The binder covered a surface of a bacterial MarR family EPS-associated transcriptional regulator made up of β-strands, the loops beside them and parts of the flanking helices. This surface mixed exposed hydrophobic side chains with charged ones. The binder was a 122-residue nanobody, and both chains are numbered sequentially rather than by an antibody scheme. All structures and effects described here came from prediction, not measurement, and real binding may differ.

Target: MDQDTNLKLLRYLEAHPQVSQRELAEHLGVSLGKANYCLKALIDKGMVKARNFKNSDNKRSYLYLLTPKGIERKASITVSFLQRKMEEYEHLKHEIAQLQQEVAENGANDEQAGGPKA

Starting nanobody: QVQLQESGGGLVQPGGSLTLSCAASGYISGIYRMGWFRQAPGKENEGVAAINTGTGITTYADSVKGRFTISRDNAKDTVYLRMNSLKPEDTAIYYCASFVYDAEEDDVYEYWGQGTQVTVSS

Co-folded model of the target and the binder:
């Protein structure tokens, strides 16, 4: 289970502790079985606790609570995720600059060859 | 043990504002997170807003972002929910909750208030 999925799950549970497993699977964009696996992994690691939702008779019946470990883990992953996204931004910026230069060179070549302007 | 007392509910017109208060007593030093849940008639209980006591970081349900603000006093025993631009769909019983982590049992204990009614109607 990758850290991006863990971050998405922890962030969603922090804002929606009452979520059903179906809603969680939809949010993560994964199967219900994978959502259950990921959630169980976080519970087993002590990052999340499942509790009966205020004596509820509801079918899902659970409140998913981030523990202090879960909050700390979410913060740690967020820093790493931000760092990776900043690197991706720099790579994308470089790629865009290269494409912009290629377009400018193609336009310059067309003018030198006397081609019509589009 | 943590005891919670809500106040500030009432009847308000659409577009109006209310501020809810939740005073905690007892083992308040063990609380790591406090927040508000609500239950509208015929609907599931849902989280509204919460604050982590150590970091001060807040979270909000999408339906209330930009309209509601959770804050906590300096003594760390009271949280507030300032509710602006209220809509009929905000009508619910609002419950304060606090969460305590027990490191020996590796478990979370939750404590709930009795709830305060907020009604938004013209």
């Amino acid at each position: 289970m990758d850290q991006d999925t863990n971050l998405k799950l922890l962030r969603y549970l922090e804002a929606h502790p009452q979520v059903s497993q179906r809603e969680l699977a939809e949010h993560l964009g994964v199967s219900l079985g994978k959502a259950n696996y990921c959630l169980k992994a976080l519970i087993d690691k002590g990052m999340v606790k499942a509790r009966n939702f205020k004596n509820s008779d509801n079918k899902r019946s659970y409140l998913y609570l981030l523990t202090p470990k879960g909050i700390e883990r979410k913060a740690s992953i967020t820093v790493s995720f931000l760092q990776r996204k900043m690197e991706e931004y720099e790579h994308l910026k470089h790629e865009i600059a290269q494409l912009q230069q290629e377009v400018a060179e193609n336009g310059a070549n067309d003018e030198q060859a006397g081609g019509p302007k589009a | 043990q943590v005891q919670l007392q809500e106040s500030g509910g009432g009847l308000v017109q659409p577009g109006g504002s209310l501020t809810l208060s939740c005073a905690a007593s007892g083992y308040i030093s063990g609380i790591y997170r406090m927040g508000w849940f609500r239950q509208a008639p015929g609907k599931e209980n849902e989280g509204v807003a919460a604050i982590n006591t150590g970091t001060g970081i807040t979270t909000y349900a999408d339906s209330v972002k930009g309209r509601f603000t959770i804050s906590r006093d300096n003594a760390k025993d009271t949280v507030y929910l300032r509710m602006n631009s209220l809509k009929p769909e905000d009508t619910a019983i609002y419950y304060c909750a606090s969460f305590v982590y027990d490191a020996e049992e590796d478990d979370v204990y939750e404590y709930w208030g009795q709830g305060t009614q907020v009604t938004v109607s013209s």

Each variant was made from the reference, the best design up to that point, and compared with it. The first carried Y32Q in CDR1. The binder's Y32 had hydrogen-bonded to the backbone of target L66 and lain against L66, T67, P68 and I71. The variant ranked far worse and yielded no reliable pose. Glutamine can form hydrogen bonds, but probably lacked the reach and flat surface of tyrosine.

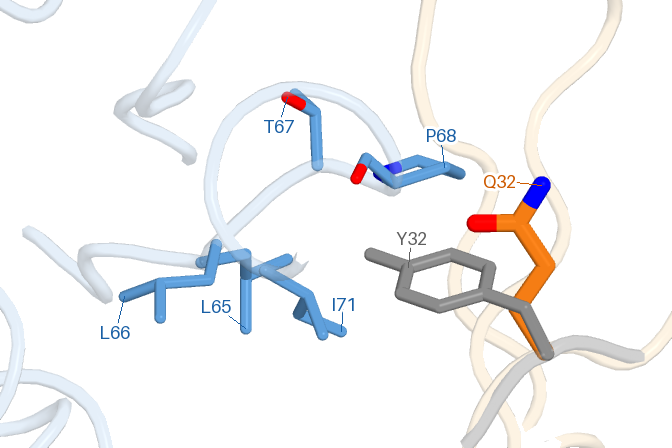
Y32Q laid onto the reference pose near target L66, T67, P68 and I71, with the old side chain gray, the new one orange and target residues blue. Dashes in these pictures mark polar contacts in a single prediction; the text counts only contacts that most of the models share.

Y32F kept the ring that contacted target L66, T67, P68 and I71 and removed only the hydroxyl. Predicted affinity decreased sharply, and the binder could not be placed with confidence. This suggested that the hydroxyl's bond to the L66 backbone mattered in addition to the ring's packing.

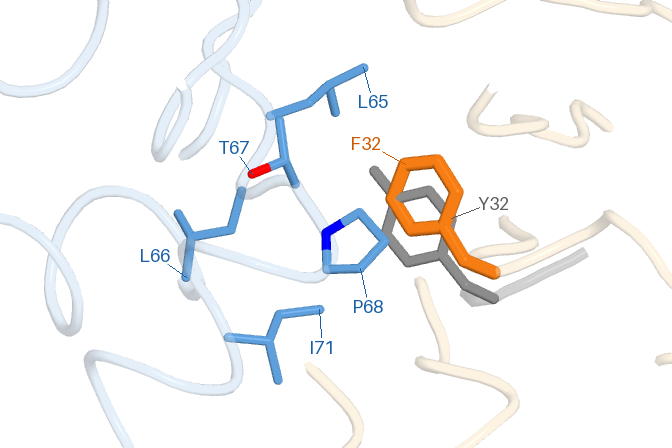
Y32F beside target L65, L66, T67, P68 and I71.

In CDR3, F99M replaced a phenylalanine that rested on target L65. The mutation was computed to be highly unfavorable, leaving no dependable model of the complex. Methionine is also hydrophobic, so the leucine may have needed the broad, rigid face of a ring as its partner.

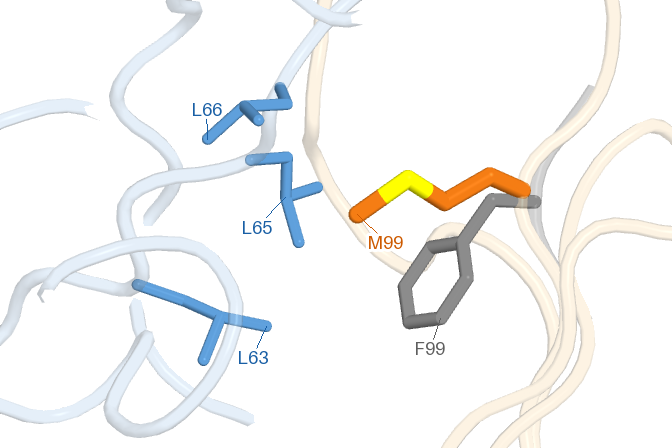
F99M laid onto the reference pose near target L63, L65 and L66.

V108I added one carbon to a CDR3 residue that touched target K49 and L65 and hydrogen-bonded through its backbone to R51. The variant ranked better and became the reference. I108 kept the same partners, while in the framework, binder E46 gained contact with target Q18, and binder D62 met target H16 through packing and a backbone hydrogen bond. Isoleucine plausibly filled the space between L65 and the aliphatic stem of K49 more fully, letting the nanobody settle slightly differently.

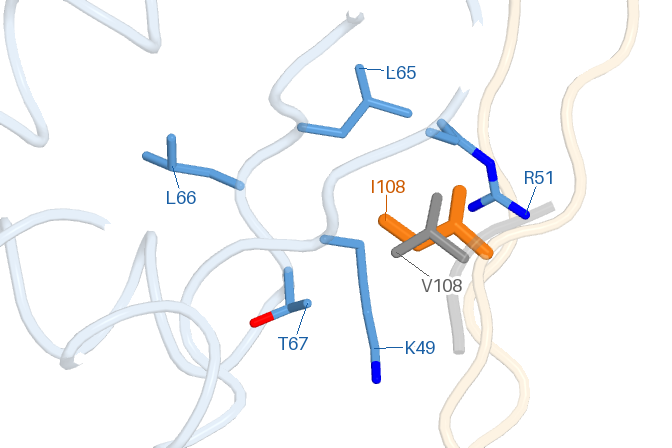
V108I among target K49, R51, L65, L66 and T67.

I108D put a negative charge at the same position, where isoleucine lay against target K49 and L65 and bonded to R51 through its backbone. The predicted effect was strongly negative, and no credible pose emerged. Although K49 and R51 are basic, this spot appeared to need nonpolar contact, which a short carboxylate beside L65 could not provide.

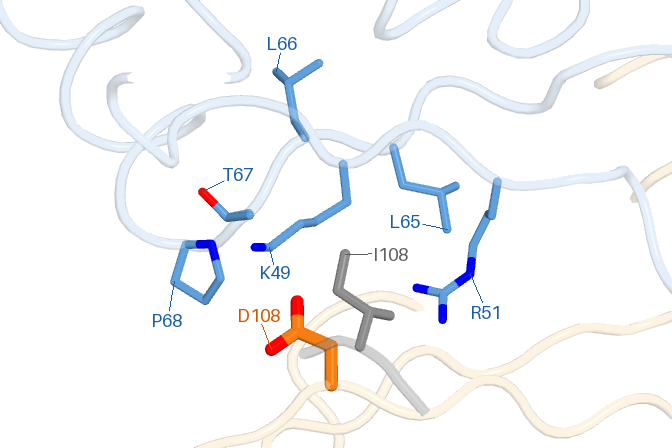
I108D laid onto the reference pose near target K49, R51, L65 and T67.

I57S changed a CDR2 residue that had no consistent contact with the target. Predicted affinity increased, and the mutation was carried forward alongside V108I. S57 made no consistent contact either, so the contacts did not explain the gain. An indirect effect on the CDR2 loop was one possibility.

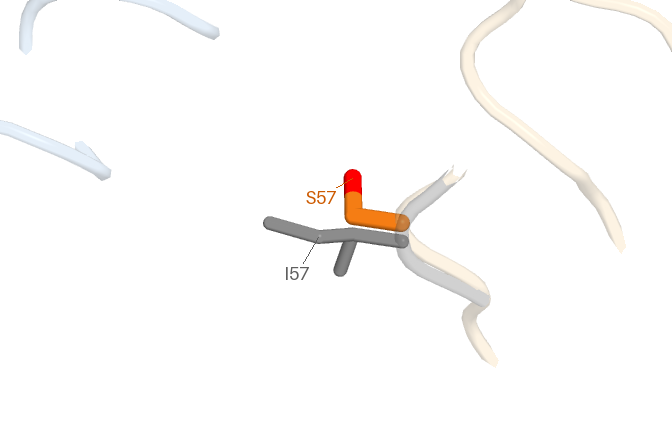
I57S, with no target residue close enough to be drawn.

D107P replaced the CDR3 aspartate that formed a salt bridge with target R51. This variant ranked far worse, and its placement on the target was uncertain. Proline removed the charge and also restricted the backbone between binder residues 106 and 108, both of which made main-chain hydrogen bonds to the target. Either change could have been responsible.

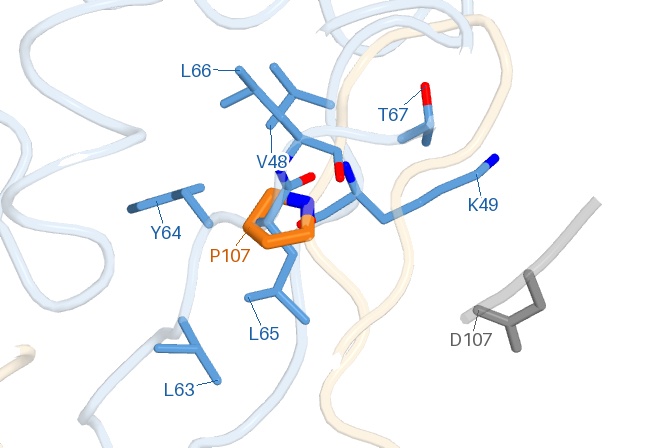
D107P laid onto the reference pose near target K49, L63, L65 and T67.

T59F introduced a ring in CDR2, where the reference threonine hydrogen-bonded to target E14 and touched E14 and A15. It was predicted to diminish binding. F59 still contacted both residues but lost the hydrogen bond, and the packing of binder E46 on target Q18 and of binder D62 on target H16 disappeared. A small hydroxyl probably suited the glutamate better, and the bulkier ring may have nudged the nearby framework away.

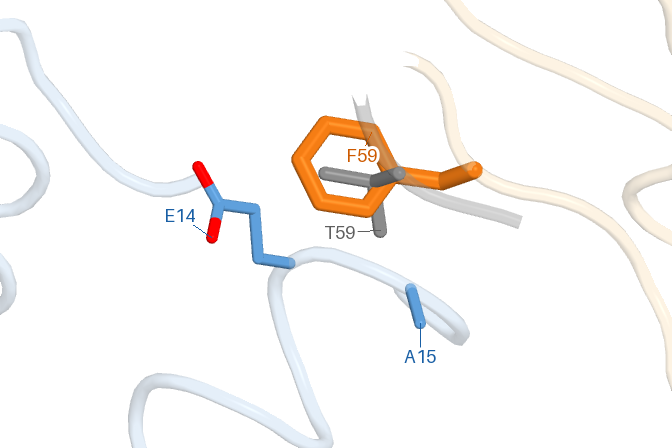
T59F beside target E14 and A15.

I108R placed a long, basic side chain at a position that, in the current reference, touched target K49, L65 and T67 and retained its backbone bond to R51. The computed effect was very unfavorable, with no trustworthy pose. Arginine was likely too long for the space and repelled by K49 and R51.

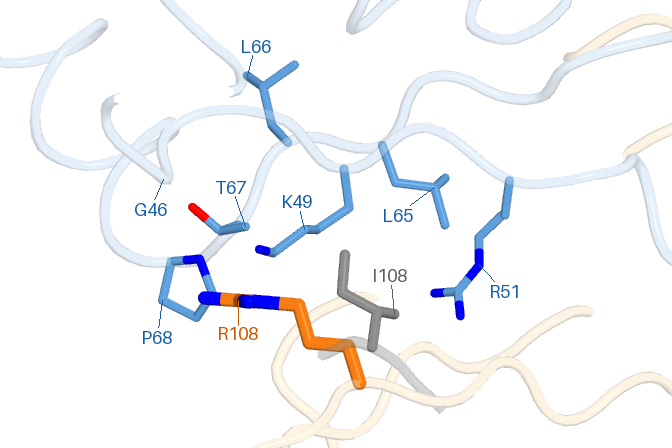
I108R laid onto the reference pose near target K49, R51, L65 and T67.

Y101I exchanged the CDR3 tyrosine lying over target T67 and P68 for a branched aliphatic residue. Predicted affinity decreased steeply, and the complex could not be modelled reliably. Aromatic rings often stack well on proline, and isoleucine presumably could not cover P68 in the same way.

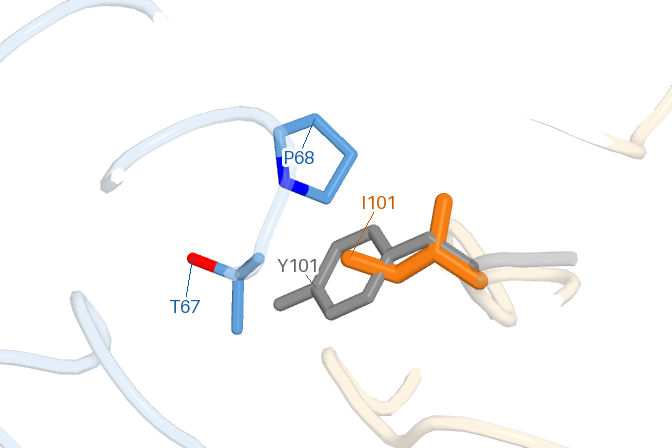
Y101I beside target T67 and P68.

Y32I made a similar exchange in CDR1, where the reference tyrosine bonded to the backbone of target L66 and contacted P68 and I71. The variant ranked far worse. I32 touched only P68. Binder R33 lost its salt bridge and packing with target E14, and binder F37 left target P17, although binder N45 gained a backbone hydrogen bond to target Q18. These wider changes suggested that Y32 helped set the position of the whole nanobody.

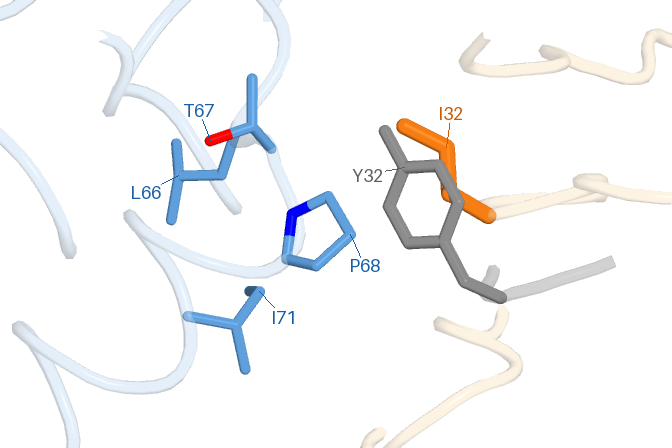
Y32I beside target L66, T67, P68 and I71.

Y32E substituted an acid for the same tyrosine, the partner of target L66, P68 and I71. It was predicted to diminish binding greatly and gave no convincing pose. A carboxylate cannot donate a hydrogen bond as the tyrosine hydroxyl can, and its charge probably sat poorly against proline and isoleucine.

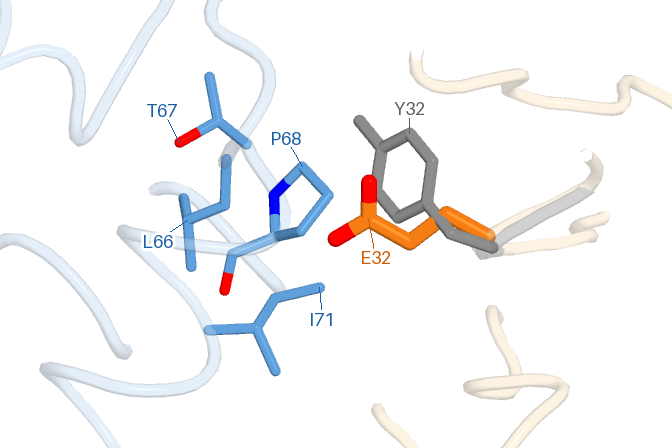
Y32E laid onto the reference pose near target L66, T67, P68 and I71.

I108V restored the starting residue with S57 now present, shortening the side chain that contacted target K49, L65 and T67. The predicted effect was negative. V108 kept K49 and the backbone bond to R51 but no longer reached L65 or T67. Binder D62 also lost its packing on target H16, and binder E110 its salt bridge with target R51. The extra carbon of isoleucine thus appeared useful in both backgrounds.

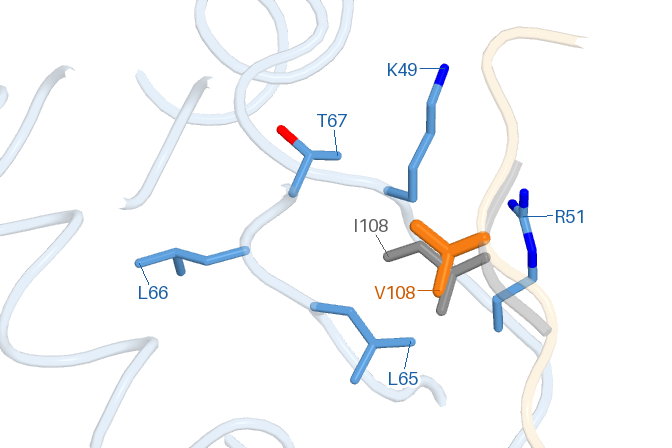
I108V among target K49, R51, L65, L66 and T67.

Y101F removed the hydroxyl from the ring covering target T67 and P68. The variant ranked about the same, and the reference was kept. F101 preserved both contacts. Together with Y101I, this implied that position 101 relied on its aromatic ring and had little use for the hydroxyl.

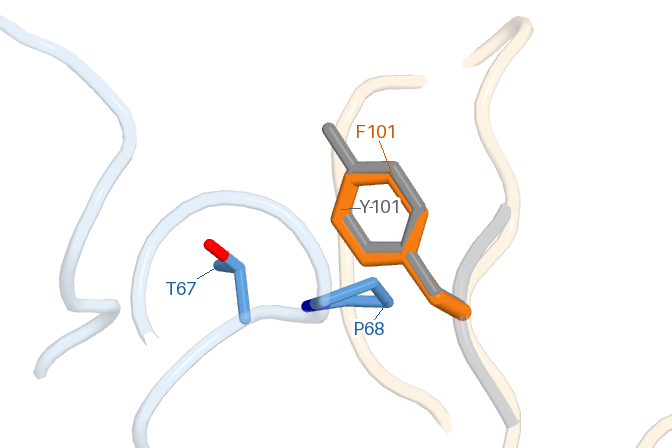
Y101F beside target T67 and P68.

Y32F was then tested with S57 and I108 in place, again removing the hydroxyl from the tyrosine that bonded to target L66 and touched P68 and I71. It was computed to be strongly unfavorable, and once more no reliable pose was found. The two retained mutations evidently did not compensate for the missing hydroxyl.

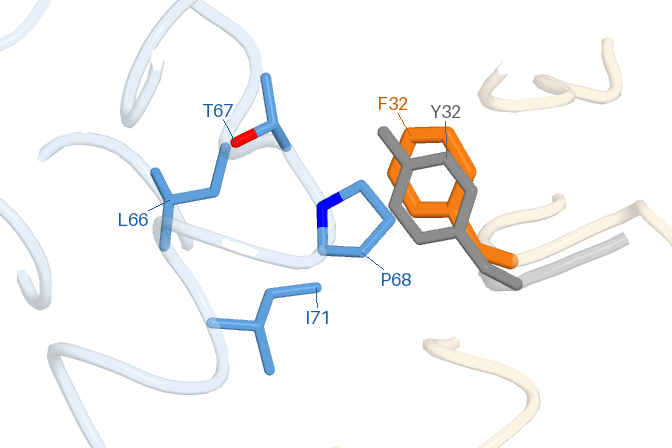
Y32F beside target L66, T67, P68 and I71.

I108F enlarged the hydrophobic side chain set against target K49, L65 and T67. The variant ranked far worse. F108 kept these contacts and the backbone bond to R51, and also leaned on R51 itself. Binder F99 gained contact with target L63, and binder N45 a backbone hydrogen bond to target Q18. However, binder R33 lost its salt bridge and packing with target E14, and binder F37 lost target P17, as with Y32I. The ring probably shifted the nanobody, adding local contacts at the expense of distant ones.

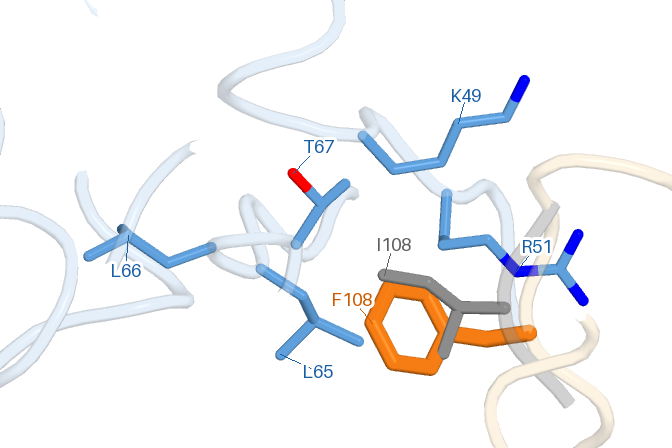
I108F among target K49, R51, L65, L66 and T67.

The best design overall carried I57S+V108I. It ranked far better than the starting nanobody, and its interface was predicted with moderate confidence.

Final nanobody: QVQLQESGGGLVQPGGSLTLSCAASGYISGIYRMGWFRQAPGKENEGVAAINTGTGSTTYADSVKGRFTISRDNAKDTVYLRMNSLKPEDTAIYYCASFVYDAEEDDIYEYWGQGTQVTVSS

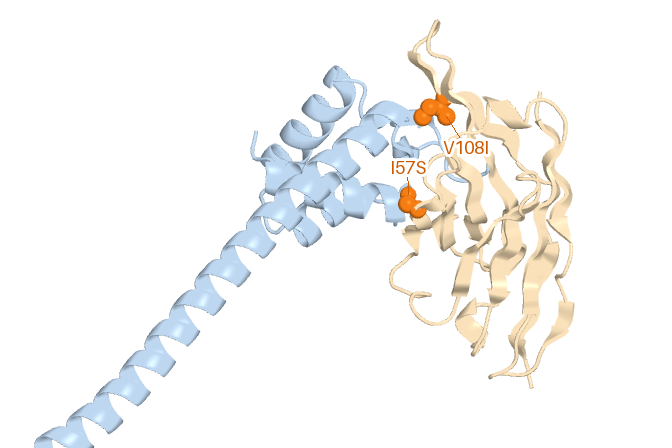
The final complex, with the target pale blue, the binder pale orange and the side chains of I57S+V108I as orange spheres.

For this target, the predictions favored aromatic side chains along the stretch from L65 to I71. Binder position 32 needed tyrosine, apparently for both its ring and its bond to the L66 backbone. Position 99 preferred phenylalanine to methionine against L65, and position 101 accepted tyrosine or phenylalanine over T67 and P68. Position 108 did best with a mid-sized aliphatic residue beside target K49 and L65: isoleucine ranked above valine, while either charge or a phenyl ring was heavily penalized.

Around this core, the predictions favored polar partners for the target's charges, with binder D107 facing R51 and T59 bonding to E14, as well as serine over isoleucine at position 57, away from the target. The salt bridges from binder R33 to target E14, D106 to K49 and E110 to R51 completed the modelled interface, along with framework contacts to target H16, P17, Q18 and F53, but these binder residues were not mutated. The changes to avoid, as predicted, were losing the hydroxyl at 32, losing a ring at 32, 99 or 101, placing proline at 107, adding bulk at 59 or 108, and putting a charge at 32 or 108.